# Variants of a minibinder against a DUF4325 domain-containing protein

Target sequence: MTIYIVKFGSVLTSRQAGKEAYAAFLPTMKTAAPDEEVLVDFDGISSFSPSWGDEFLTPLQNMFGDRLTLKNVSNPSVALTIATLGRINGIEFKTS

Starting binder sequence: SDKEYRAEFLKVFKIRIKEAKALEKKFKGAGEEVKLNAVFMYIDSLEFFLSKSKDMPGKTQLRLIGEIHEDFIKLLKKIEAEQAQ

A model of the two together, with the target as the first chain:
């Protein structure tokens, strides 16, 4: 399963928008097979904040654990946000 | 004591926010859009951390705010190195 996060917009900075994105995507996530790999692709993202990411990536990591991989994370705001969320929540996000 | 460490954390937080706001002004005035975006995400990271760290020990607050700062400095150095090419 690949999540192209840009479908929620290229500027991902609102906590409320992150909440709504997770809620909207949750039914699709629940159809994933028990061992299915989940990829989040950051291609096309201009800005990504810890507030948005905490409402989307944090619960996604809690749901999938080692099956979750983040892709195309070289954008400076994406890289900084992933680092911040990891430090605060004690998560080591897998990237490729 | 933990109370003293928590008080020191708040002092450090205020310093980091003040420094970040100065960098925001500097980069905005110079038209440095990539660095300006990095500063915005750093300010959001600091504010997010303040709200999420209220139940953490003060020593942990100080360590983690230091790590967030170091991540930001490394990011700025990376941006500057890429711009020099």
């Amino acid at each position: 399963m690949t999540i192209y996060i840009v479908k929620f917009g290229s500027v991902l900075t609102s906590r409320q928008a992150g909440k709504e994105a997770y809620a909207a995507f949750l039914p699709t996530m629940k159809t994933a097979a028990p061992d299915e790999e989940v990829l989040v692709d950051f291609d096309g993202i201009s800005s990504f904040s810890p507030s948005w990411g905490d409402e989307f990536l944090t619960p996604l990591q809690n749901m999938f654990g080692d099956r979750l991989t983040l892709k195309n994370v070289s954008n400076p705001s994406v890289a900084l946000t992933i680092a911040t969320l990891g430090r605060i929540n004690g998560i080591e996000f897998k990237t490729s | 004591s933990d109370k003293e460490y928590r008080a020191e954390f708040l002092k450090v937080f205020k310093i980091r926010i003040k420094e970040a706001k100065a960098l925001e002004k500097k980069f905005k005035g110079a038209g440095e859009e990539v660095k300006l975006n990095a500063v915005f995400m750093y300010i959001d990271s600091l504010e997010f951390f303040l709200s999420k760290s209220k139940d953490m020990p003060g020593k942990t607050q100080l360590r983690l705010i230091g790590e967030i700062h170091e991540d930001f400095i490394k990011l700025l150095k990376k941006i500057e190195a890429e711009q020099a090419q």

Every structure and binding outcome here is a computed prediction, and none has been measured in an experiment.

## F to L at position 49

Predicted binding to the target improves greatly after swapping F to L at position 49, in the binder's second helix. Both side chains rest against target I88, and in the mutant binder D44 also touches target S49. The contacts hardly account for so large a gain, though leucine may fit beside I88 more easily than a bulky, rigid ring. This mutant becomes the template, the design on which further swaps are made.

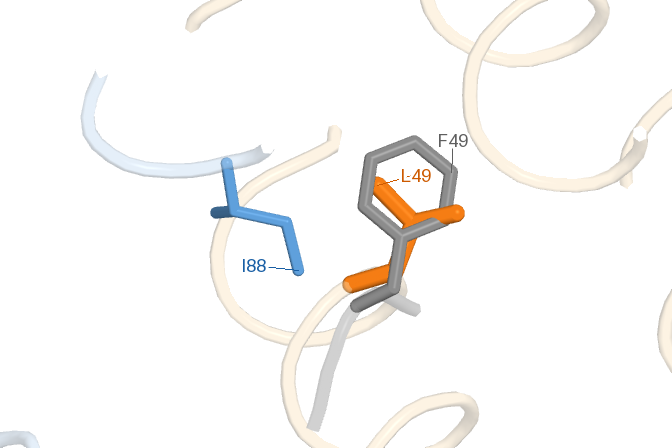
F to L at position 49, with the old side chain in gray, the new one in orange and target I88 in blue. Each close-up shows one of several predicted models, with close polar atoms joined by dashes; the text follows the consensus of the predictions, so the two can differ.

## A to L at position 38

Swapping A to L at position 38 sends predicted binding sharply upward. The alanine, in helix 2, only grazes target L80, whereas leucine reaches both P76 and L80. Binder L75 also gains contact with target A79. The longer side chain probably fills a gap over this nonpolar stretch of target helix, shielding it from water. L38 joins L49 in the template.

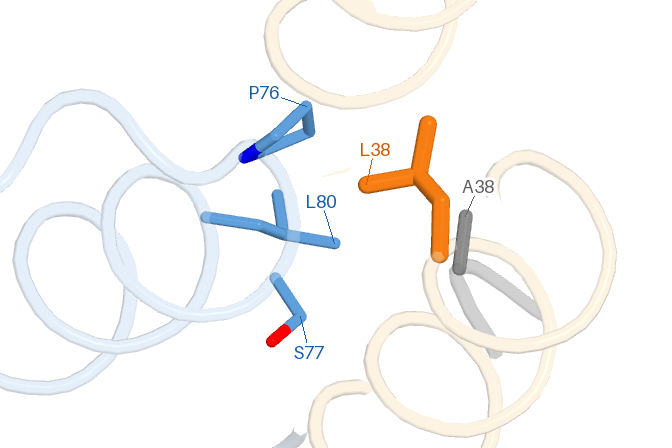
A to L at position 38, beside target P76, S77 and L80.

## M to A at position 41

With M to A at position 41, computed affinity for the target improves. Methionine in this helix 2 position touches target F48, S49 and S77, while alanine keeps only the serines. Elsewhere, binder V34 meets target P76, binder F40 meets target T13, and binder N37 trades its hydrogen bond to target S47 for a packing contact. A smaller residue may let the surrounding helix settle more snugly. A41 is carried forward.

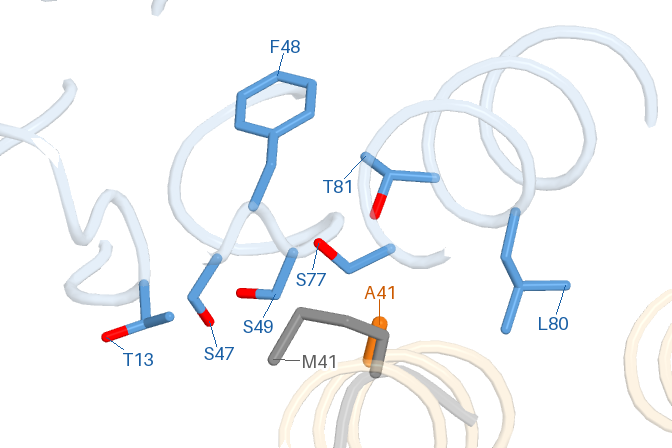
M to A at position 41, with target residues including F48, S49 and S77.

## D to I at position 71

The mutant with D to I at position 71 is predicted to perform on a par with the template. In helix 3, the aspartate's salt bridge to target R87 gives way to nonpolar contact with L80 and R87. Binder L75 gains target P76, but binder E67 and I68 lose their packing against target R87 and I88, respectively. These changes may cancel out, and the template keeps D71.

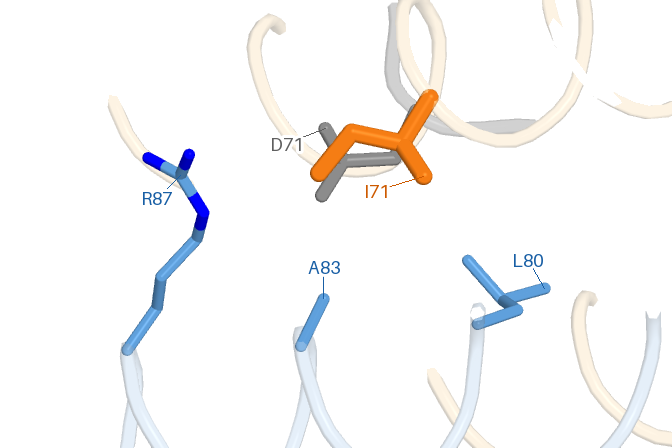
D to I at position 71, near target L80, A83 and R87.

## V to E at position 34

Modelled binding is essentially unchanged after V to E at position 34. This helix 2 residue lies against target P76 in either form, and the mutant also brings binder L75 onto that proline. Glutamate's methylene groups can plausibly stand in for valine here, but its charge finds no partner on the target. V34 stays.

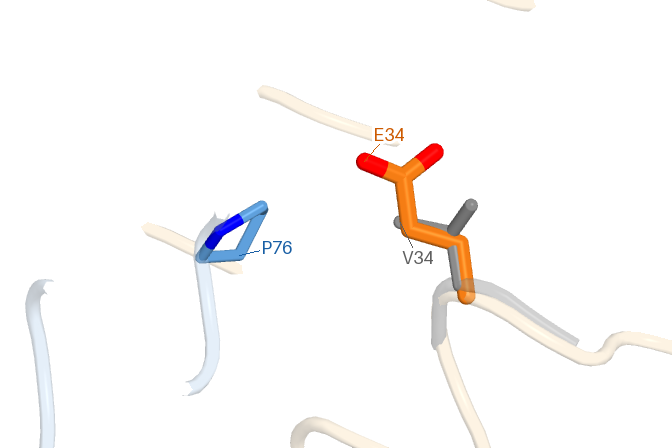
V to E at position 34, next to target P76.

## L to V at position 49

Swapping L to V at position 49 moves predicted binding in neither direction. Valine still reaches target I88, although binder F40 loses target T13 and S49, and binder F48 loses target L85. Since leucine and valine fare alike and phenylalanine fares much worse, this site seems to suit a moderately sized aliphatic group. The template retains L49.

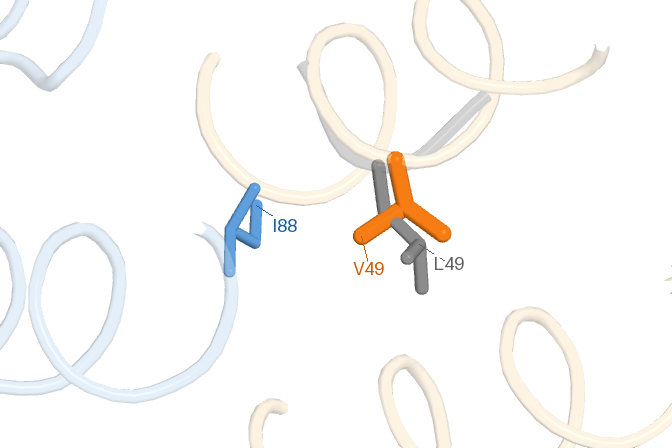
L to V at position 49, alongside target I88.

## F to V at position 48

With F to V at position 48, expected affinity is maintained. The binder's ring spreads from helix 2 across target P50, D54, L85 and I88, while valine reaches just P50 and S51. Binder K52 gains a salt bridge to target D54 and a hydrogen bond to N89, as binder F40 leaves target T13 and S49. The new polar links may offset the lost packing. The swap is not kept.

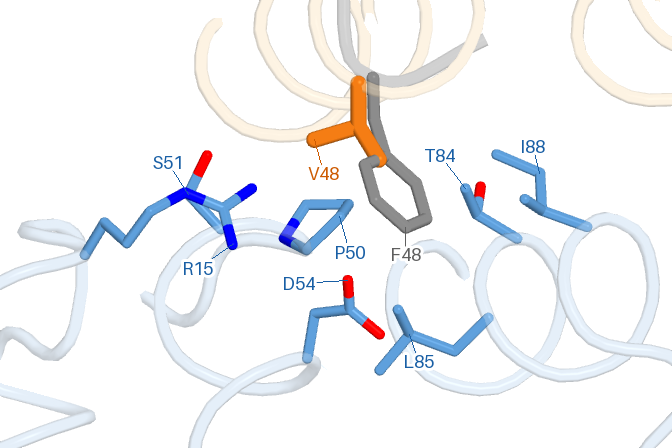
F to V at position 48, with target residues including P50, S51, D54, L85 and I88.

## D to M at position 71

The form carrying D to M at position 71 matches the template in predicted binding. Methionine gives up the salt bridge to target R87 and lies along L80 and A83. As with isoleucine, binder L75 gains target P76, while binder E67 and I68 lose packing on the target. Position 71 apparently serves equally well by pairing charges or by covering nonpolar surface. D71 remains.

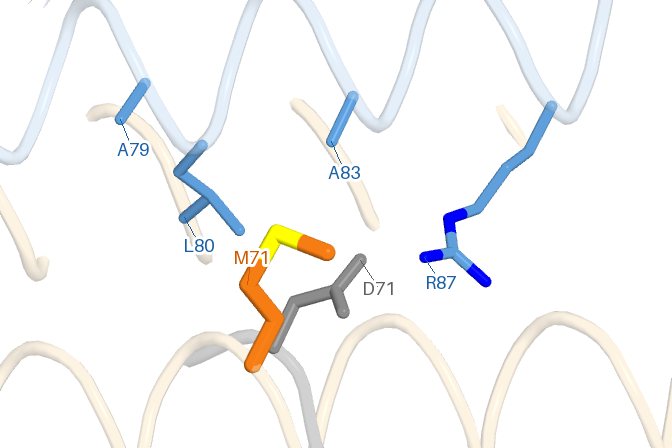
D to M at position 71, near target A79, L80, A83 and R87.

## E to S at position 67

Computed binding stays about the same after E to S at position 67. Serine in this helix 3 position still touches target R87 but cannot form glutamate's salt bridge. That bridge may be worth little because water competes for charged groups, or because binder D71 already pairs with the same arginine. The template keeps E67.

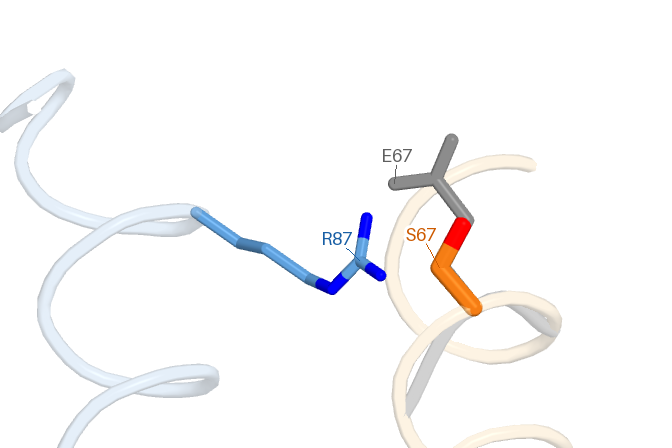
E to S at position 67, beside target R87.

## I to R at position 68

Swapping I to R at position 68 leaves predicted binding level. Isoleucine in helix 3 leans on target I88, whereas arginine contacts target T84 and hydrogen bonds to it. Binder S45 loses its own bond to T84, so one partner may simply replace another. Binder V34 and E67 also lose packing contacts, and binder R63 comes close to the similarly charged target R87, with no evident net cost. I68 is retained.

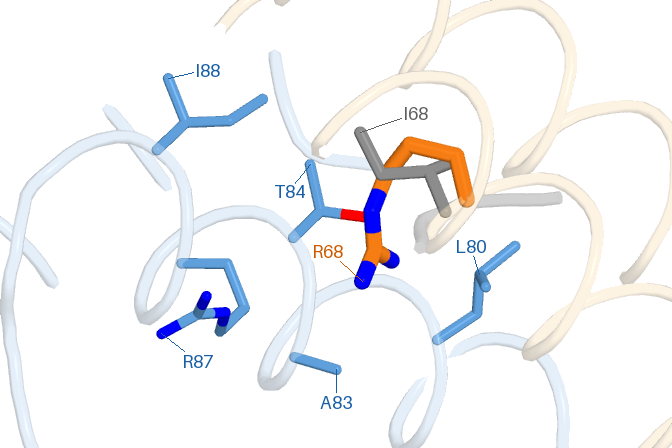
I to R at position 68, with target residues including T84, R87 and I88.

## F to R at position 40

With F to R at position 40, modelled affinity holds steady. The phenylalanine in helix 2 touches T13 and S49 in the target's loops, while arginine makes no lasting contact with the target. This suggests that the ring adds little against these small polar residues. The template is unchanged.

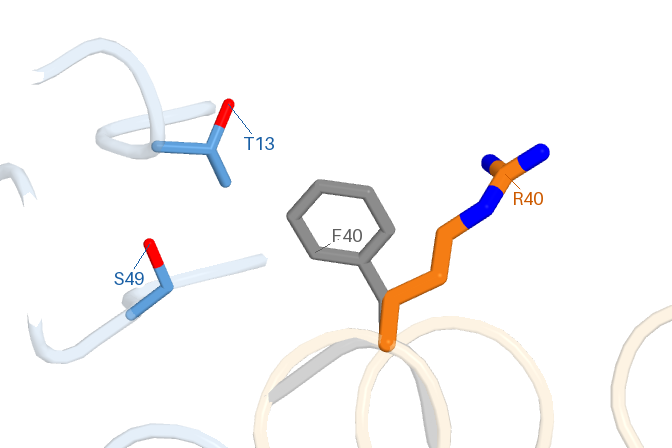
F to R at position 40, shown with target T13 and S49.

## F to L at position 48

The mutant with F to L at position 48 is expected to bind about as well as the template. Leucine keeps target P50, D54 and I88 but misses L85. As with valine, binder K52 links to target D54 and N89, and binder F40 loses its loop contacts. An aromatic ring therefore seems optional here, perhaps because the lysine compensates. The binder keeps F48.

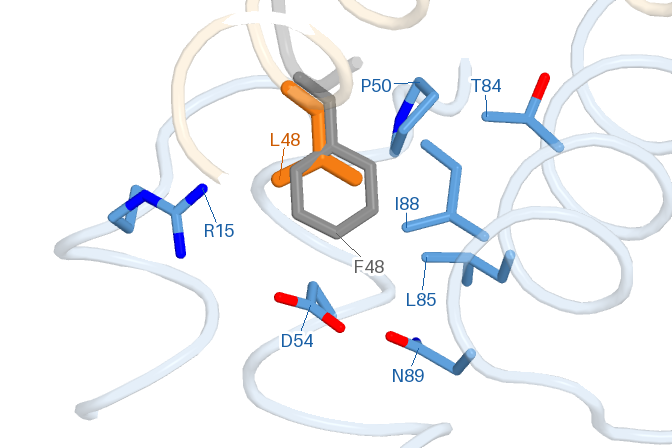
F to L at position 48, with target residues including P50, D54, L85, I88 and N89.

## S to K at position 45

Predicted binding falls steeply after S to K at position 45. The serine in helix 2 sits against target T84 and hydrogen bonds to it. The mutant cannot be placed reliably on the target, so its contacts offer no explanation. A reasonable inference is that a long, charged side chain has no room at this close approach, and burying its charge would also be costly. The template keeps S45.

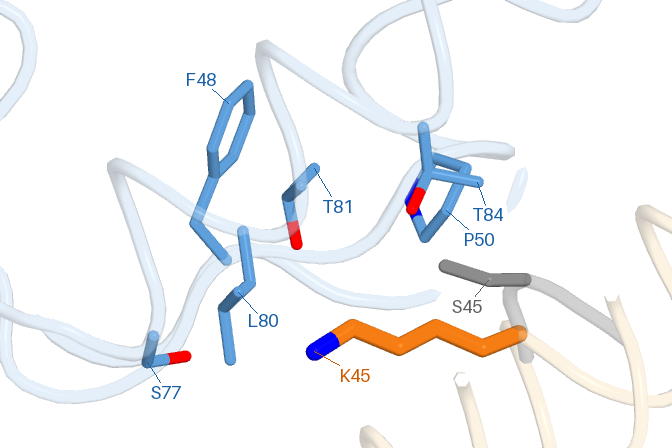
S to K at position 45, with target residues including P50, L80, T81 and T84.

## E to F at position 67

Swapping E to F at position 67 produces no clear shift in computed binding. The ring lies against target R87 without a salt bridge, and binder I68 loses contact with target I88. Together with the serine mutant, this suggests that neither charge nor size matters much at this position. E67 stays.

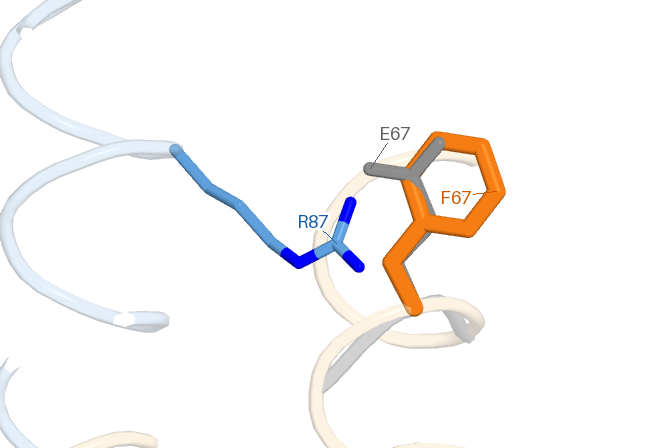
E to F at position 67, next to target R87.

## F to I at position 40

With F to I at position 40, predicted affinity is preserved. Isoleucine only brushes target T13 and lacks the ring's contact with target S49. The result agrees with the arginine mutant in implying that these loop contacts are dispensable. F40 remains in the template.

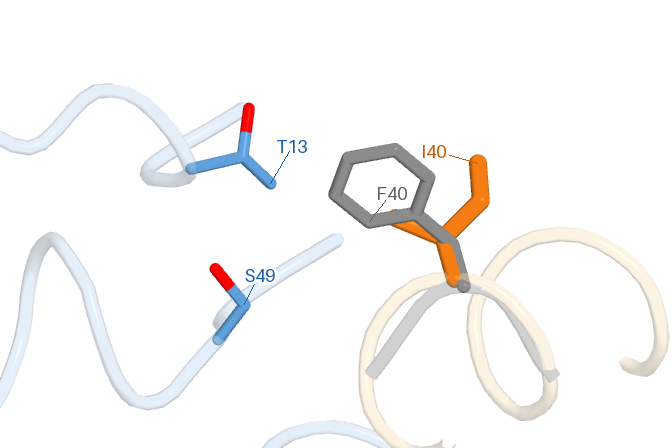
F to I at position 40, near target T13 and S49.

## N to S at position 37

The form with N to S at position 37 is modelled as binding much like the template. From helix 2, both residues hydrogen bond to the backbone of target S46 and rest against S47. Serine's hydroxyl appears able to do the job of asparagine's amide at this loop. N37 is kept.

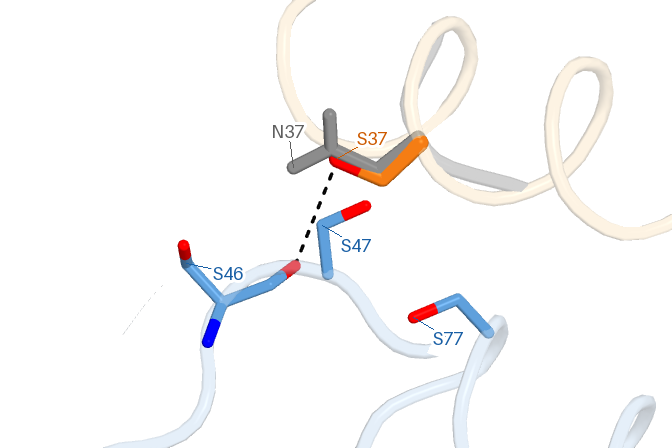
N to S at position 37, beside target S46, S47 and S77.

## The resulting design

The best design overall combines F to L at position 49, A to L at position 38 and M to A at position 41. It is predicted to bind far better than the starting binder, and its interface is modelled with confidence.

Final sequence: SDKEYRAEFLKVFKIRIKEAKALEKKFKGAGEEVKLNLVFAYIDSLEFLLSKSKDMPGKTQLRLIGEIHEDFIKLLKKIEAEQAQ

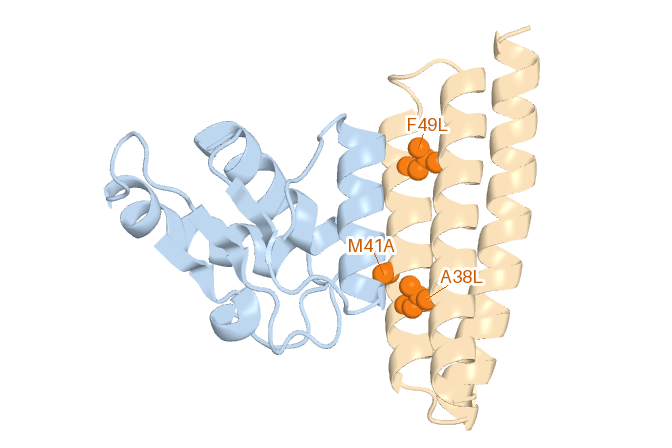
The whole final complex, with the target in pale blue, the binder in pale orange and the side chains that differ from the start as orange spheres.

## What this target wants from a binder

The predictions favor nonpolar cover for the target's helical surface from P76 to I88, supplied by binder helices 2 and 3. The clearest preferences are leucine at binder position 38 against target P76 and L80, leucine or valine at position 49 against target I88, and a small residue such as alanine at position 41 against target S49 and S77. Binder F72, L75 and I79 add to this cover, although no mutant tests them.

Among polar contacts, the predictions favor serine over lysine at binder position 45, facing target T84, and accept either asparagine or serine at position 37. Binder D44 hydrogen bonds to target S49 and S51, but its importance is untested. Binder positions 34, 40, 48, 67, 68 and 71 each tolerate the swaps tried, and neither salt bridge to target R87 appears individually necessary.

For predicted binding, the things to avoid all lie on helix 2 and seem largely matters of fit: an alanine that falls short at position 38, a long methionine at 41, a phenylalanine ring at 49, and a bulky, charged lysine at 45.